User: What chemical problem does this site on ferredoxin pose for a binder? I'm starting from an 81-residue minibinder.

Target: MGDRWHVEVDRSVCIGSGMCVGTAPDGFTLDTARQSHPTHPETDAAEKILEAAESCPVEAITLTLLGSGEVVFPPED

Starting binder: SNDVMRTIRKMHKFAVHARNNPETSEESQKKAVAALVERLVKAKPGENARRVKRFAREVLKNFNPDSLTAAFAEIRRIILQ

The predicted pose of the binder on its target:
Amino acid sequence: MGDRWHVEVDRSVCIGSGMCVGTAPDGFTLDTARQSHPTHPETDAAEKILEAAESCPVEAITLTLLGSGEVVFPPED
Amino acid sequence: SNDVMRTIRKMHKFAVHARNNPETSEESQKKAVAALVERLVKAKPGENARRVKRFAREVLKNFNPDSLTAAFAEIRRIILQ
Repeated sequence: MGDRWHVEVDRSVCIGSGMCVGTAPDGFTLDTARQSHPTHPETDAAEKILEAAESCPVEAITLTLLGSGEVVFPPED
Repeated sequence: SNDVMRTIRKMHKFAVHARNNPETSEESQKKAVAALVERLVKAKPGENARRVKRFAREVLKNFNPDSLTAAFAEIRRIILQ
């Protein structure tokens, strides 16, 4: 079974940079306050969505496995 | 992770993004600089990290968006010494 992710953006942290939309334009939308929202909050695992999460300078994006809730991003440290 | 090279790549990508997207506010750019510097110094603590923090403080105090690429290049040079 292919992995499916829940995509969440912490808008209290989001700085409105637009990096997520620039990286994964099909996965994120900026609202009128330039805060990021996942276009599809539950989606198939995709490299561009992970890249968006990794590129965010404030790491406002969290990715978890839909089935287990295991954290895909950010990595544990 | 606190990977130094990943953070340096984030800095480069952000500078390119900011240059290509003029709607990126000065406030957003300063917040990105602060966040990226914090990650970088956490990934490689020490004397070079302290020098990066001092340089970044001056960058943020007298912020010039046109100098962002040059500022990140200097930060890269310092942390990798």

Reply: Much of the site is loop, with exposed backbone, nonpolar side chains and acids close together. The target offers I15, M19 and P57 for packing, alongside the carboxylates of E51, E54 and E59. A binder has to cover the nonpolar patches while compensating any polar groups it takes out of water. This one brings two helices to the task. All structures and binding outcomes here are computed, not measured.

User: Would F14Q in the binder tighten or loosen the grip on the target?

Reply: Loosen it, by prediction. F14, on helix 1, lies against target M19 and P57. With glutamine, the binder has no reliably modelled placement, so its new contacts are unknown. The likely cost is losing an aromatic face over two nonpolar side chains. The starting design remains the baseline.

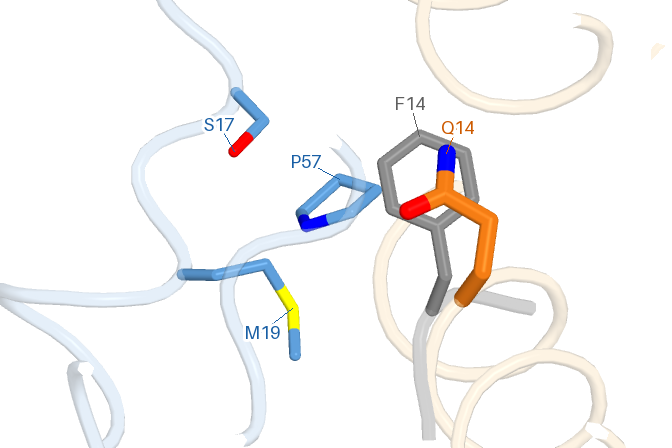
F14Q laid onto the earlier design's pose, with the old side chain gray, the new one orange and target S17, M19 and P57 blue. The close-ups each come from a single predicted structure, whose polar contacts are dashed; only those that persist from model to model count as bonds in the text.

User: Any binding benefit from H17L?

Reply: No predicted benefit, no harm. On helix 1, H17 hydrogen-bonds to the backbone of target S17 and rests on G18 and M19. Leucine keeps only the M19 contact, and binder S28 loses its bond to the target's I15 backbone. Meanwhile, binder R6 and K13 gain salt bridges to target E59 and E54, and binder K10 bonds to the target's C56 backbone. These changes may cancel out. The baseline keeps histidine.

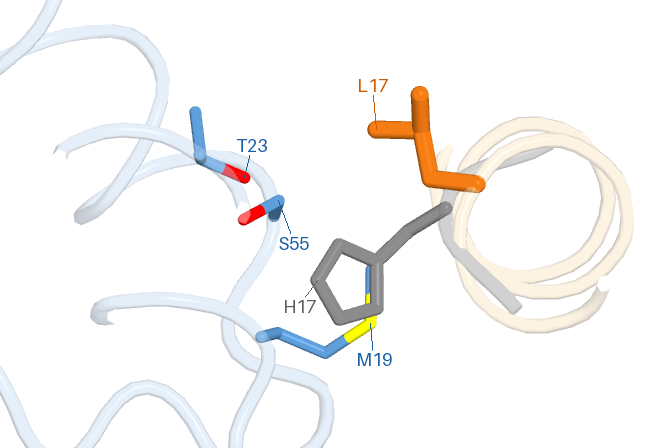
H17L, with the old binder laid onto the new pose, beside target M19, T23 and S55.

User: Can you tell me whether K10V improves or worsens binding to the target?

Reply: It greatly improves predicted binding. K10, on helix 1, bonds to the backbone of target E54 and pairs with E59. Valine gives up both and sits against target S55. Binder R6 now pairs with E59, and binder R39 gains a hydrogen bond to the target's C56 backbone. A compact side chain may fit this spot better while letting other residues supply the polar contacts. This mutant becomes the baseline.

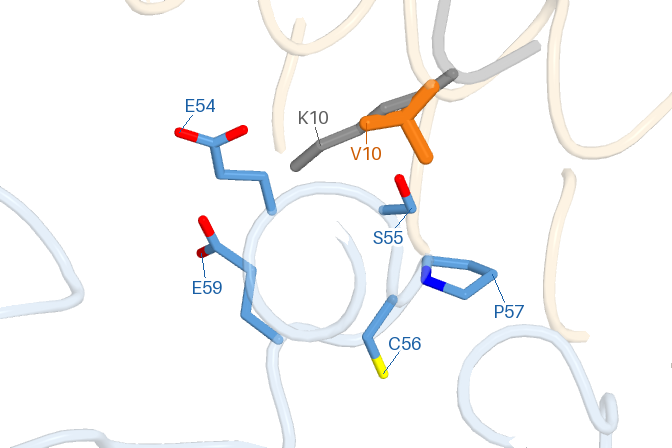
K10V with target E54, S55, C56, P57 and E59.

User: Would T24V tighten or loosen the grip?

Reply: Tighten it, in the model. This binder loop threonine only grazes target S17, while valine grazes both S17 and R34. Swapping a hydroxyl for a methyl may make partial burial easier, but such light contacts don't establish the cause. T24V joins the baseline.

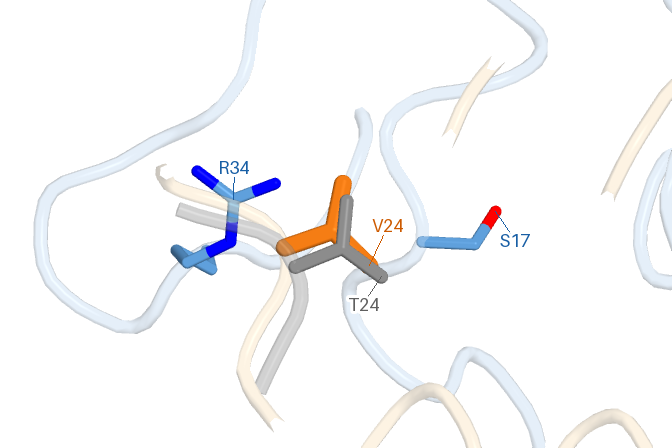
T24V beside target S17 and R34.

User: Does binding gain anything from E23D?

Reply: No gain or loss is expected. In the binder's loop, E23 leans on target R34, which the shorter aspartate scarcely reaches. The charge is preserved, and the lost packing seems to matter little. E23 stays.

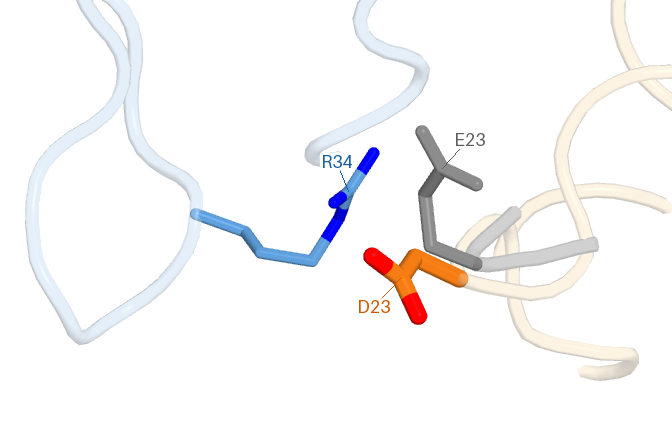
E23D beside target R34.

User: Does H17Q improve or worsen binding?

Reply: It worsens predicted binding sharply. Glutamine still meets target M19, but loses the G18 contact and the S17 backbone bond, bonding to target S55 instead. The binder shifts: its V10 leaves S55, and its K13 trades a salt bridge with target E51 for one with E54, now touching S55 without a hydrogen bond. Since leucine was tolerated, the missing S17 bond alone is an unlikely explanation. A flexible polar amide may favor a poorer alignment. The baseline is unchanged.

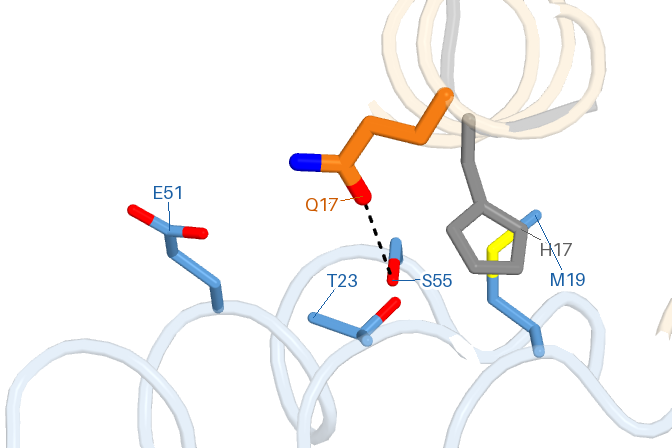
H17Q, with the old binder laid onto the new pose, near target M19, T23, E51 and S55.

User: Would V10I make the grip tighter or looser?

Reply: Looser, as modelled. Both side chains rest against target S55, so the contacts don't explain the difference. Isoleucine is also nonpolar and branched at its beta carbon, which suggests that its extra carbon is more than the space comfortably holds. Valine stays.

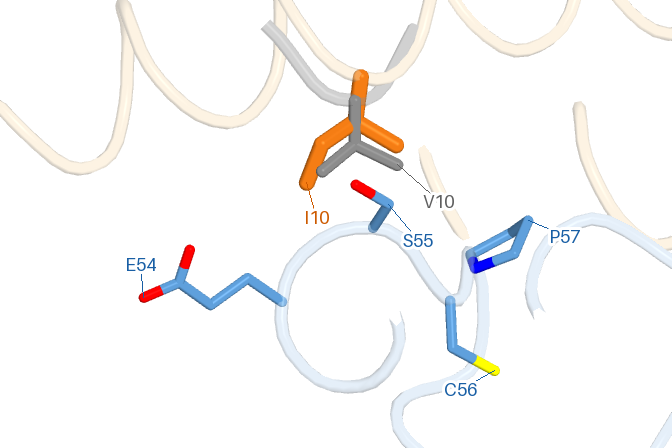
V10I with target E54, S55, C56 and P57.

User: Any binding benefit from K44R?

Reply: No computed benefit, and no harm. Neither residue keeps a consistent contact with the target from this binder loop position, so exchanging one positive side chain for another probably leaves the interface alone. The edit isn't carried forward.

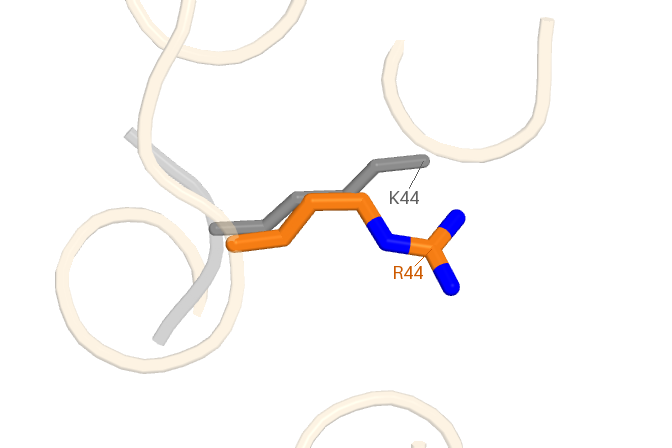
K44R, with no target residue close enough to be drawn.

User: Can you tell me whether R39L improves or worsens binding?

Reply: Worsens it, according to the prediction. From helix 2, R39 hydrogen-bonds to the backbone of target C56 and P57, lies along E59 and forms a salt bridge with it. Leucine retains only the packing against E59. It can neither donate side-chain hydrogen bonds nor balance the acid, which probably accounts for the loss. The baseline keeps arginine.

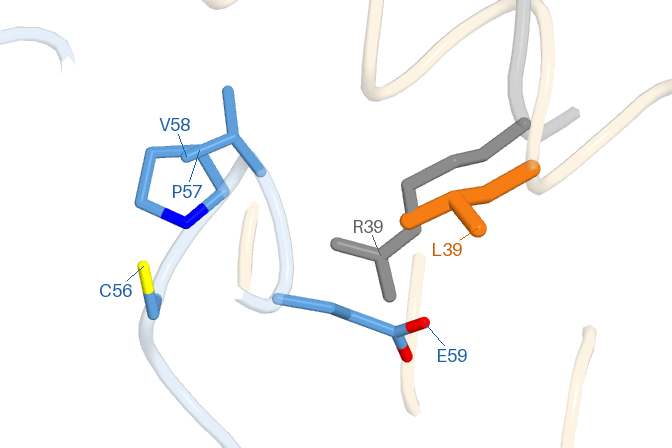
R39L with target C56, P57, V58 and E59.

User: Would K13F tighten or loosen the hold on the target?

Reply: It is predicted to loosen it. K13, on helix 1, forms a salt bridge with target E51 and a hydrogen bond with S55. Phenylalanine makes neither and only brushes target M19 and S55. The ring apparently finds too little packing to repay the lost polar interactions. K13 stays.

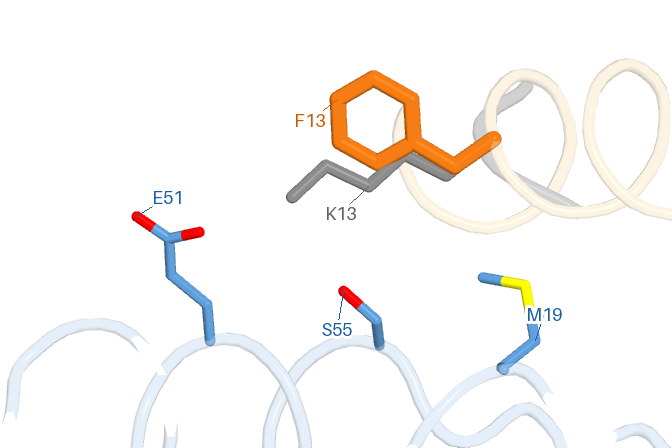
K13F near target M19, E51 and S55.

User: Is there any benefit from V10R?

Reply: None. It's a large predicted liability. Arginine keeps the contact with target S55, bonds to the E54 backbone, and both touches and pairs with E59. However, binder R39 loses its bonds to the target's C56 and P57 backbone, and binder K13 loses its bond to S55. Like the original lysine, a long positive residue here seems to make its own contacts at its neighbors' expense. The baseline retains valine.

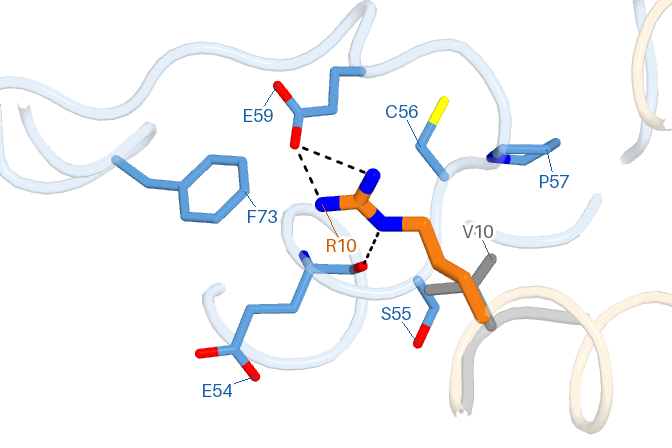
V10R with target E54, S55, C56, P57, E59 and F73.

User: Does S28I improve binding or worsen it?

Reply: Improves it, in the prediction. S28, on helix 2, hydrogen-bonds to the backbone of target I15, whereas isoleucine lies across target G16 and S17. Glycine leaves its backbone accessible, and covering that surface may be worth more than a small polar contact that competes with water. The gain comes even though binder K13 loses its bond to target S55. This mutant is the new baseline.

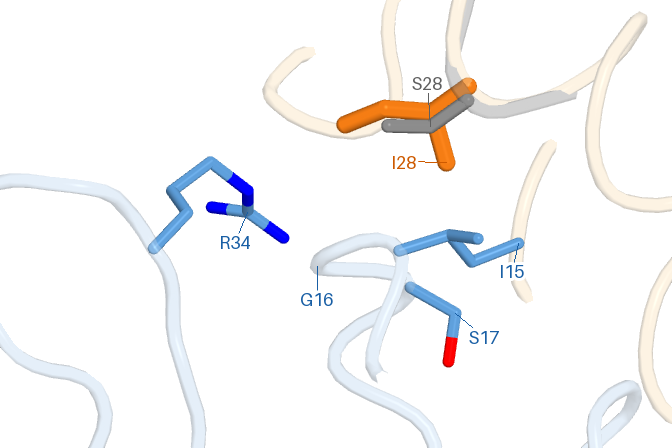
S28I with target I15, G16, S17 and R34.

User: Would H17F tighten or loosen the grip?

Reply: Neither, likely, going by the model. Phenylalanine gives up the bond to the target's S17 backbone, but still covers G18 and M19 and extends to G22. Together with the leucine and glutamine mutants, this suggests that a ring or a nonpolar side chain suits the position. H17 remains in the baseline.

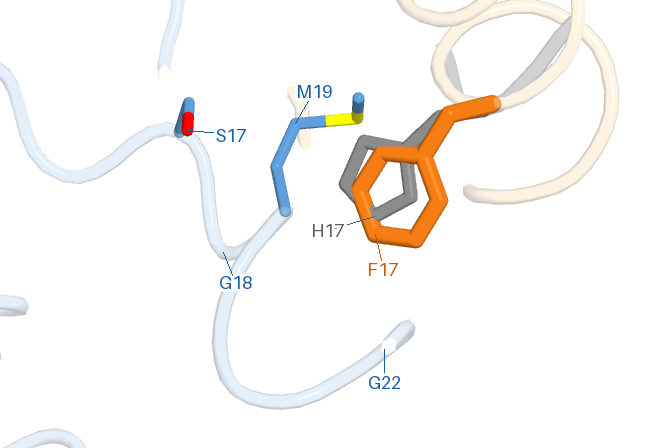
H17F with target S17, G18, M19 and G22.

User: Any binding benefit from D3H?

Reply: No benefit or harm is predicted. D3, early in helix 1, sits near another negative residue, target D77. Histidine removes that pairing of like charges and rests against D77. The repulsion may be weak to begin with, since the end of the target chain could be mobile and well solvated. D3 stays.

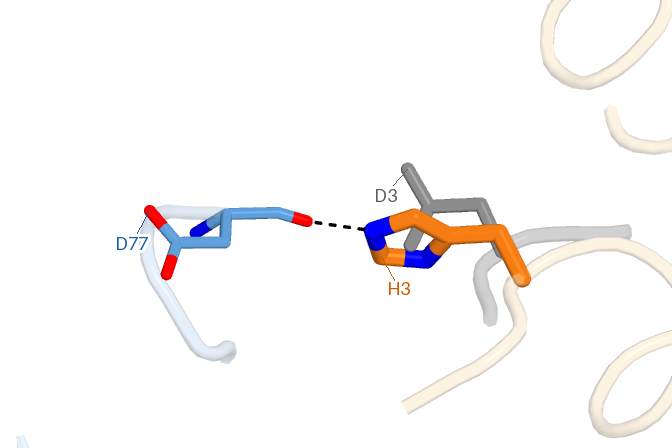
D3H beside target D77.

User: Can you tell me whether E23R improves or worsens binding?

Reply: Neither; it looks neutral in the model. In the current baseline, this loop glutamate only skims target R34, and arginine does the same. With both shortening and charge reversal tolerated, the position probably contributes little. The edit is left out.

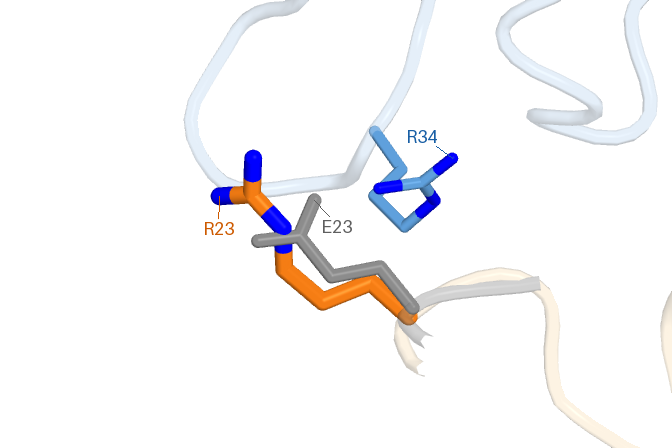
E23R beside target R34.

User: Would V10T tighten or loosen the grip?

Reply: Probably neither, as computed. Threonine preserves the packing against target S55 and adds a hydrogen bond to the E54 backbone, while binder R6 gains contact with E54. It has nearly valine's shape, and the new bond may just repay the cost of taking its hydroxyl out of water. The baseline keeps V10.

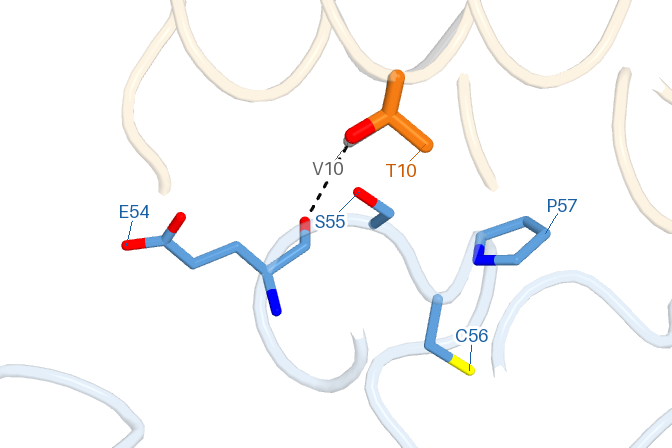
V10T with target E54, S55, C56 and P57.

User: Does V10Q bring any binding benefit?

Reply: None. It's expected to weaken binding. Glutamine meets target S55 as valine does, and binder A35 gains a contact with target V58, so the contacts alone don't account for the loss. It does fit the pattern of longer side chains faring worse here, whether charged, polar or nonpolar. Valine stays.

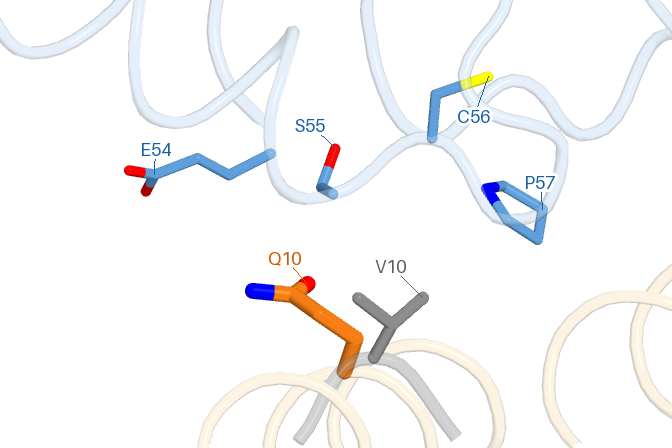
V10Q with target E54, S55, C56 and P57.

User: Which design comes out best overall?

Reply: The mutant carrying K10V, T24V and S28I. Its predicted binding is far better than the starting design's, and its interface is modelled with confidence.

Final binder: SNDVMRTIRVMHKFAVHARNNPEVSEEIQKKAVAALVERLVKAKPGENARRVKRFAREVLKNFNPDSLTAAFAEIRRIILQ

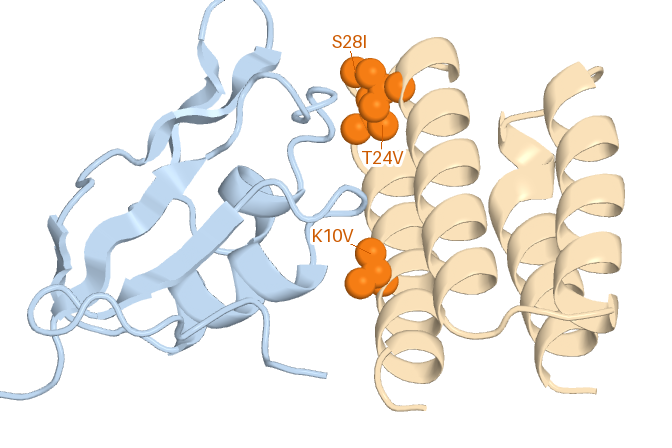
The whole final complex, with the target pale blue, the binder pale orange and the side chains that differ from the start as orange spheres.

User: So what does this target want from a binder?

Reply: On helix 1, the predictions favor a small, beta-branched residue at position 10, valine or threonine, against target S55. They favor F14 over target S17 and M19, with histidine, phenylalanine or leucine at binder position 17 also covering M19. Binder R6 and K13 supply positive partners for target E59 and E51.

On helix 2, they favor R39, which engages both target E59 and the backbone of C56 and P57, and a nonpolar isoleucine at position 28 over target G16 and S17. Binder A32 and L36 cover target P57, and binder K31 lies against target I15, though no mutant tests those positions. In the binder's loop, valine is preferred to threonine at 24, while the edits at 3, 23 and 44 make little difference.

The predictions argue against longer side chains at binder position 10, glutamine at 14 or 17, and nonpolar replacements for K13 or R39. They also caution against adding a salt bridge where it costs neighboring residues their hydrogen bonds to the target.